Target, a molybdopterin-binding protein from Coriobacteriia (possibly a single domain of it): MIPPVQGAAGQVLHLKGTAYDFGHRIAAIQFSLDEGEHWTTRPTEGTSDYQNVVWTLDFTPPRAGTYRMHVRSVNERGEASPQPALVEFDIR

Starting binder, a 116-residue nanobody: EVKLVESGGGLVQPGGSLRLSCAASGSIDILARTGWYRQTPGKQRDLVADISRDGRTNYGDSVKGRFTISRDNTKNTVYLQMNSLKPEDTAVYYCYGRDDDYVLYWGQGTQVTVSS

The site comprised an acidic loop (Leu33, Asp34, Glu35, Glu37), a second loop (Pro62 to Ala64) and the strand that follows it (Gly65 to Arg68). The nanobody, numbered sequentially and not by an antibody scheme, met the acidic loop with Arg33 of CDR1, Arg56 of CDR2 and framework Tyr37, while CDR3 spanned both loops and the strand. All structures, and all gains, losses and ties, were computational estimates and not measurements.

Each variant was compared with the reference, the best design up to that point. The first combined D101E and Y102F in CDR3. Asp101 had rested against the target's Pro62 and formed a salt bridge with its Arg63, while Tyr102 had contacted the target's Leu33, Asp34 and Tyr67. Predicted binding dropped. The variant could not be placed on the target with confidence, so its contacts were unknown. Either the longer acid or the missing hydroxyl may have disturbed the fit, conservative as both looked.

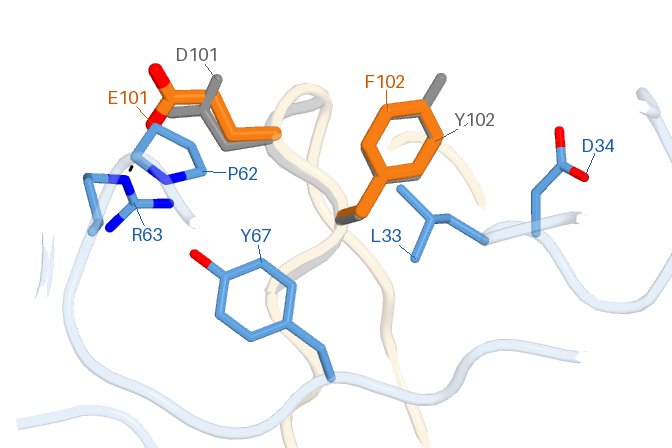
D101E and Y102F near the target's Leu33, Asp34, Pro62, Arg63 and Tyr67, with old side chains gray, new ones orange and target residues blue. Throughout, dashed lines are the polar contacts of just the one model drawn; the text goes by what most predictions agree on, which may be fewer bonds.

R98K and L104Y were made together, also in CDR3. Arg98 had lain against the target's Asp34. Leu104 had shared a backbone hydrogen bond with the target's Thr66 and touched its Tyr67 and Arg68. In the model, the pair left the binder far worse at binding, with no reliable pose. Lysine keeps the charge but lacks arginine's flat guanidinium group, and tyrosine may have crowded the strand; the two effects could not be separated.

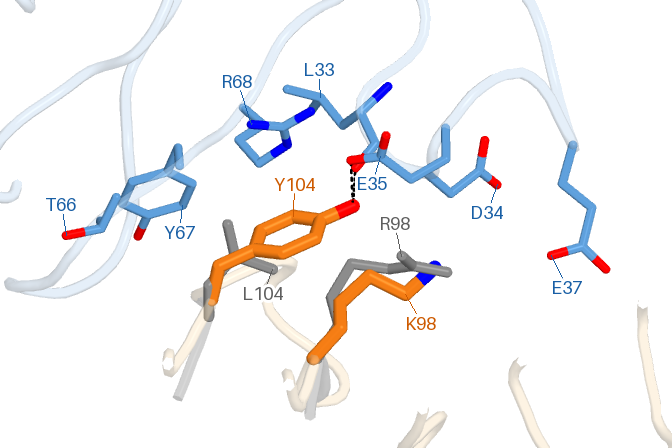
R98K and L104Y near the target's Asp34, Glu35 and Thr66 to Arg68.

R98L with D101Q neutralized two binder residues, the arginine beside the target's Asp34 and the aspartate paired with its Arg63. Predicted affinity was sharply reduced, and the binding mode was uncertain. Each substitution removed a charge that had faced its opposite, which plausibly weakened the attraction to both target loops.

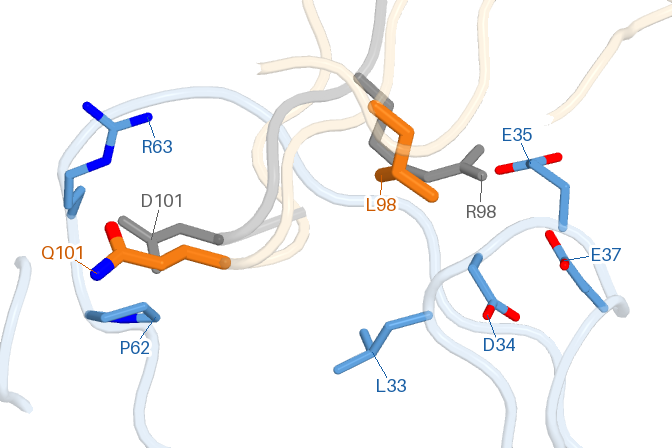
R98L and D101Q near the target's Asp34, Glu35, Pro62 and Arg63.

N58R altered CDR2, where Asn58 had made no lasting contact with the target. When it was modeled, the complex was stabilized, and this variant became the reference. Arg58 formed a hydrogen bond to the backbone of the target's Asp34. A long, positive side chain probably suited the position because it could reach the acidic loop and complement its charge.

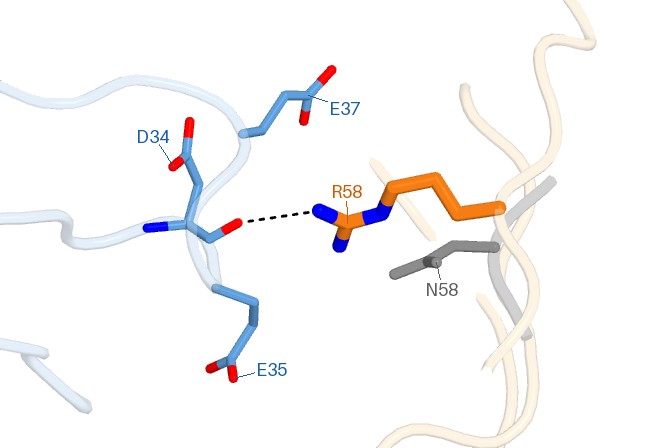
N58R near the target's Asp34, Glu35 and Glu37.

R58F replaced that arginine, and its bond to the Asp34 backbone, with an aromatic ring. Binding fell steeply, per the model. Phe58 found no stable partner on the target. Having neither charge nor a side-chain hydrogen-bond donor, it likely had little to offer a cluster of carboxylates.

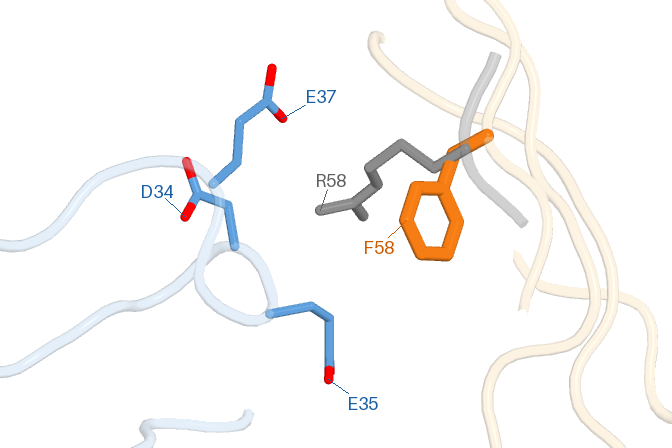
R58F near the target's Asp34, Glu35 and Glu37.

D99W and Y105F changed two CDR3 residues that both engaged the target's Arg63 in the reference, Asp99 by a salt bridge and Tyr105 by a hydrogen bond. The variant appeared much worse at binding in the model, and no dependable pose emerged. Losing both the carboxylate and the hydroxyl probably loosened the hold on Arg63, although tryptophan's bulk may also have mattered.

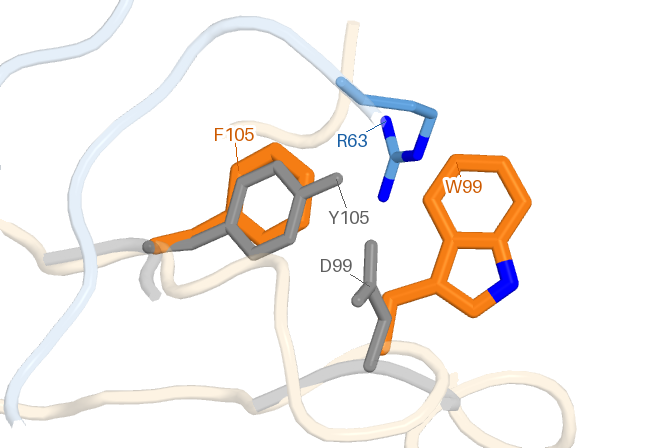
D99W and Y105F, laid onto the earlier design's pose, beside the target's Arg63.

T34I concerned the binder's Thr34, a CDR1 residue without persistent target contacts. Computed affinity was essentially unchanged, and the reference was kept. Ile34 did not engage the target either, so exchanging one β-branched side chain for another apparently mattered little here.

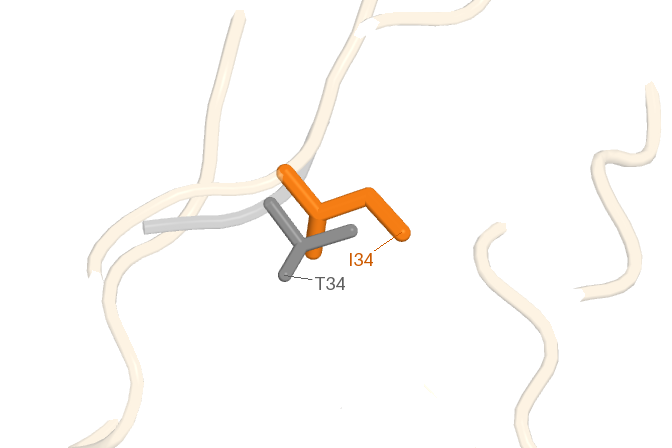
T34I, with no target residue close enough to be drawn.

R58Y returned to the CDR2 arginine bonded to the backbone of the target's Asp34. The modeled complex was destabilized. Tyr58 made no consistent contact, though the binder's Leu104 picked up packing against the target's Thr66. The penalty was smaller than with phenylalanine, perhaps because a hydroxyl is more at home in polar surroundings, but neither ring supplied a positive charge.

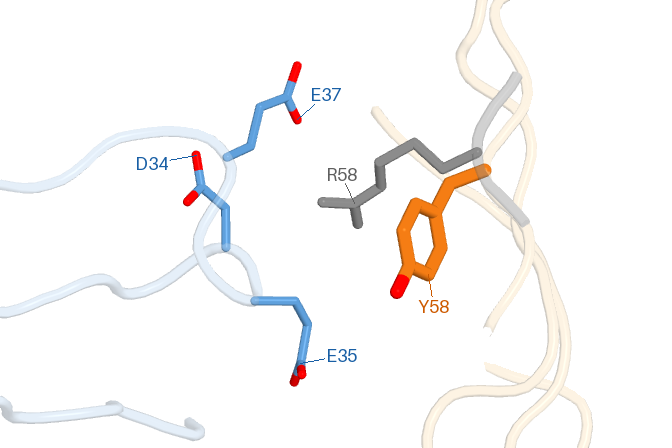
R58Y near the target's Asp34, Glu35 and Glu37.

V103M lengthened a CDR3 side chain that had been seated against the target's Arg63 and Tyr67. Predicted binding dropped substantially. Met103 kept those neighbors and added Gly65, but the binder's Tyr37 lost its packing on Glu35, and Arg58 lost its bond to Asp34. The longer side chain may have shifted the nanobody enough to weaken its contact with the acidic loop.

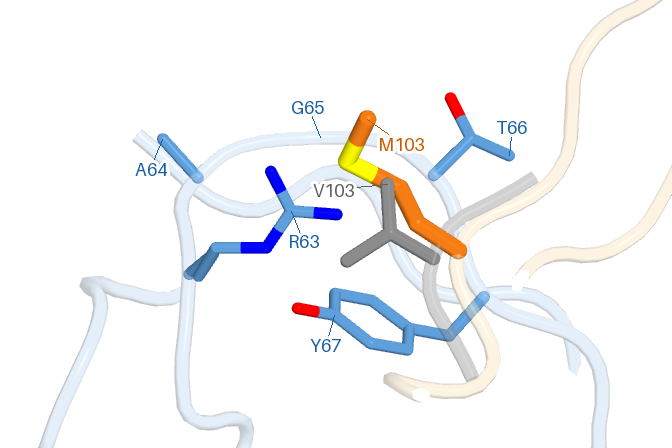
V103M against the target's Arg63 to Tyr67.

L31F in CDR1 was paired with L104T in CDR3. Leu31 had no regular target contact, while Leu104 had bonded to the Thr66 backbone and packed against Tyr67 and Arg68. In the model, the pair left the binder better at binding, and this variant, still carrying N58R, became the reference.

Phe31 stayed clear of the target. Thr104 kept the backbone bond and the Arg68 contact but gave up Tyr67. New packing appeared between the binder's Arg98, Val103 and Trp106 and the target's Glu35, Gly65 and Arg68, respectively. Tyr37 left Glu35, and Arg58 moved its hydrogen bond from the backbone of Asp34 to that of Glu35. Threonine is compact and favors extended backbones, so it may have helped CDR3 settle along the strand, but an indirect contribution from Phe31 could not be excluded.

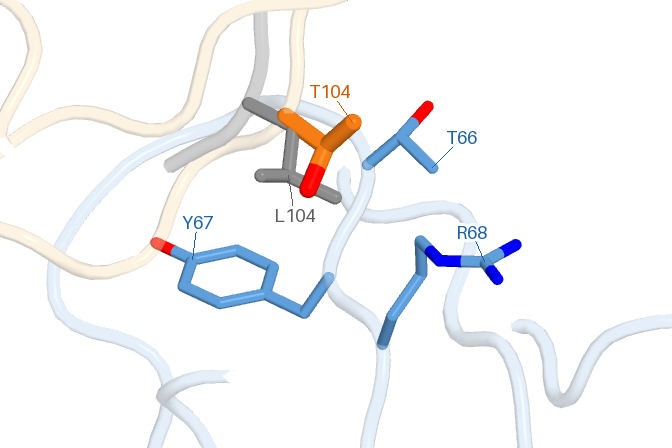
L104T beside the target's Thr66, Tyr67 and Arg68.

V103F put a ring in place of the valine that now touched the target's Arg63, Gly65 and Tyr67. Estimated affinity was greatly reduced, and the variant had no convincing position on the target. Taken with the methionine result, this suggested that the space could not accept a much longer or bulkier side chain.

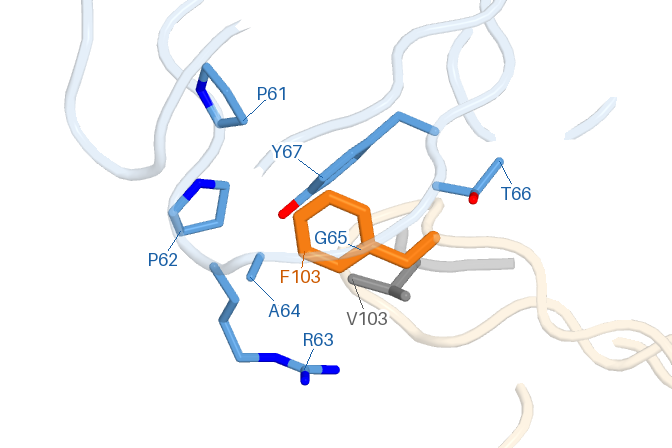
V103F, laid onto the earlier design's pose, beside the target's Pro61 to Tyr67.

R58K exchanged one basic residue for another at the position bonded to the backbone of the target's Glu35. When it was modeled, the complex was about as stable as before, and the reference stayed. Lys58 only grazed Glu35. Since lysine was tolerated while the neutral residues had fared worse than arginine, positive charge probably mattered more than any particular hydrogen bond.

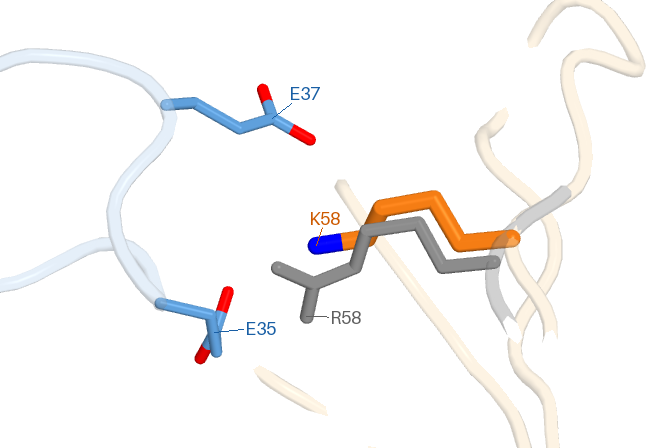
R58K near the target's Glu35 and Glu37.

D29N removed a negative charge from CDR1, at a residue that had no sustained contact with the target. Binding held roughly steady, per the model, and the substitution was not carried forward. Asn29 also remained outside the interface, presumably too far from the acidic loop for the change in charge to count.

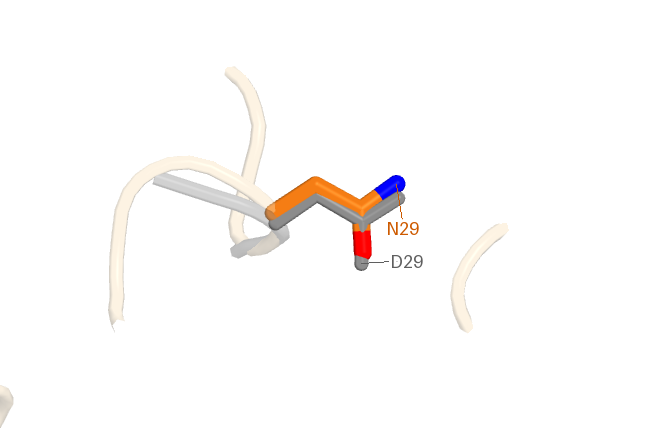
D29N, with no target residue near enough to be shown.

D99Y replaced only the binder's Asp99, a salt-bridge partner of the target's Arg63. The model made this variant a far poorer binder and could not settle on its pose. Unlike D99W, the substitution came alone, so the position itself was evidently sensitive. Both results fitted a need for a small acidic residue, though neither distinguished lost charge from added bulk.

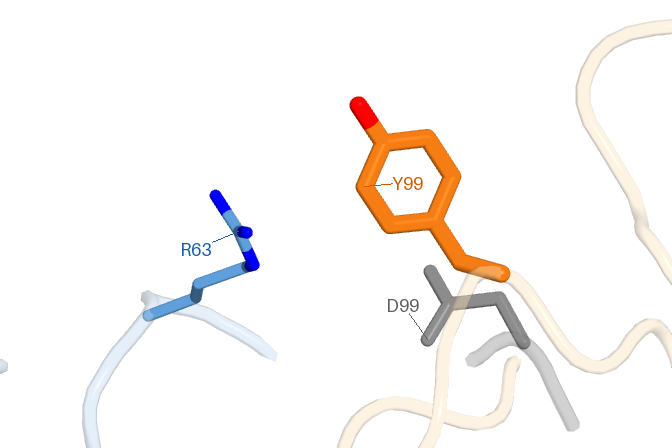
D99Y beside the target's Arg63.

T104K introduced a long, basic side chain where threonine had bonded to the target's Thr66 backbone and touched its Arg68. Predicted affinity was markedly reduced. Yet Lys104 kept both interactions and added a salt bridge with Glu35 and hydrogen bonds to the Leu33 backbone and to Thr66. The binder's Gln44 also reached the target's Leu86, while Arg98 lost its packing on Glu35. The added contacts did not explain the result. Lysine may have competed with Arg98 for Glu35, or been repelled by the target's Arg68.

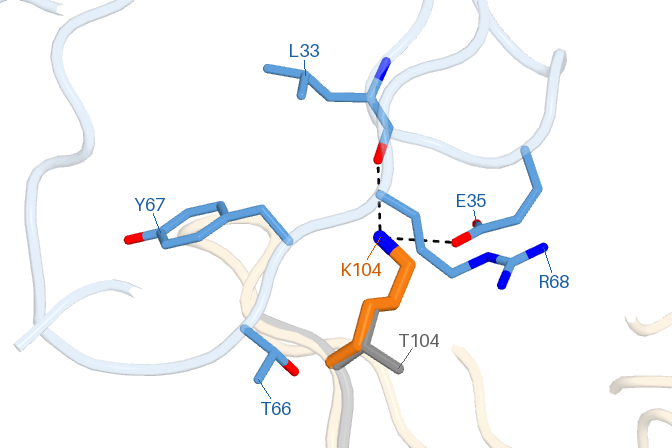
T104K among the target's Leu33, Glu35 and Thr66 to Arg68.

Y96D and D101S were combined in CDR3. Tyr96 had only brushed the target's Glu35, whereas Asp101 had contacted its Pro62 and paired with its Arg63. The modeled complex was strongly destabilized. Asp96 formed a salt bridge with Arg68, but Ser101 made only glancing contact with Arg63 and Tyr67, and the binder's Tyr105 lost its bond to Arg63. Framework Gln44 gained hydrogen bonds to the backbone of the target's Pro84 and Leu86. The nanobody seemed to have shifted, with the new interactions failing to make up for a weaker grip on Arg63, though either substitution could have been responsible.

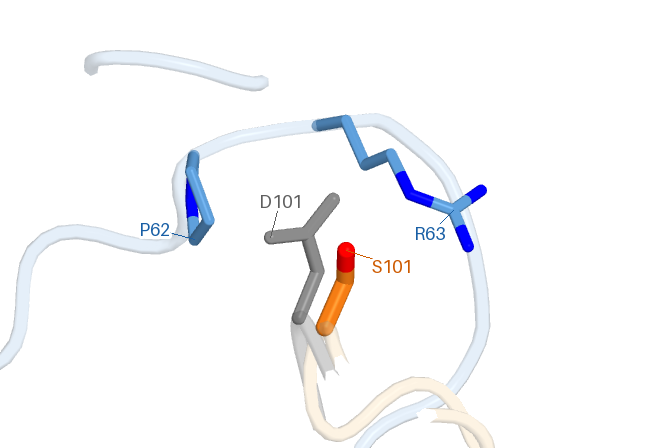
D101S near the target's Pro62 and Arg63.

R56Q in CDR2 was tested with V103I in CDR3. Arg56 had formed a salt bridge with the target's Glu37, and Val103 had sat against its Arg63, Gly65 and Tyr67. Binding declined, per the model. Gln56 no longer held on to the target, Ile103 kept valine's contacts, and Tyr105 again lost its bond to Arg63. The missing salt bridge was a plausible cause, but isoleucine's extra bulk may also have disturbed CDR3.

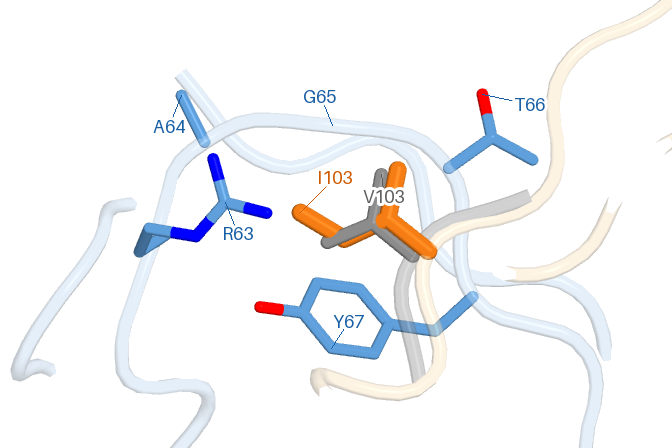
V103I against the target's Arg63 to Tyr67.

The best design overall carried L31F, N58R and L104T. It was predicted to bind far better than the starting nanobody, with moderate confidence in the modeled interface.

Final sequence: EVKLVESGGGLVQPGGSLRLSCAASGSIDIFARTGWYRQTPGKQRDLVADISRDGRTRYGDSVKGRFTISRDNTKNTVYLQMNSLKPEDTAVYYCYGRDDDYVTYWGQGTQVTVSS

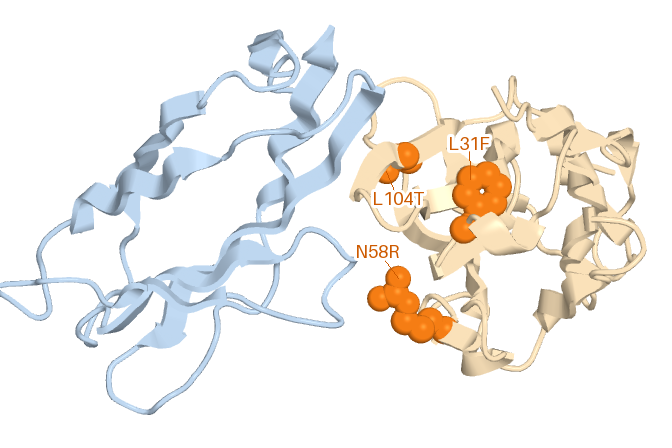
The whole final complex, with the target pale blue, the binder pale orange and the side chains that differ from the start shown as orange spheres.

The predictions favored a binder that matched the charge of each target loop. At the acidic loop, binder Arg33 and Arg56 paired with Glu37, and Arg98 packed on Asp34 and formed a salt bridge with Glu35. Position 58 was best served by arginine or lysine, and poorly by aromatic rings. At the target's Arg63, the preferred arrangement was Asp99 and Asp101, supported by the hydrogen bond from Tyr105. Every variant that changed either aspartate was predicted to bind less well, although only position 99 was tested alone.

Between and beside these charges, the models favored a close fit: Tyr102 against the target's Leu33, Asp34 and Tyr67, a small hydrophobic valine at 103, and Trp106 against Arg68. Position 104 supplied the backbone bond to Thr66 and did best with compact threonine, in the company of Phe31. Binder positions 29 and 34 tolerated the substitutions tried but gained nothing from them. The predictions argued against large side chains at 99 and 103, lysine at 104, and giving up the existing charge pairs, even where a substitution brought new contacts elsewhere.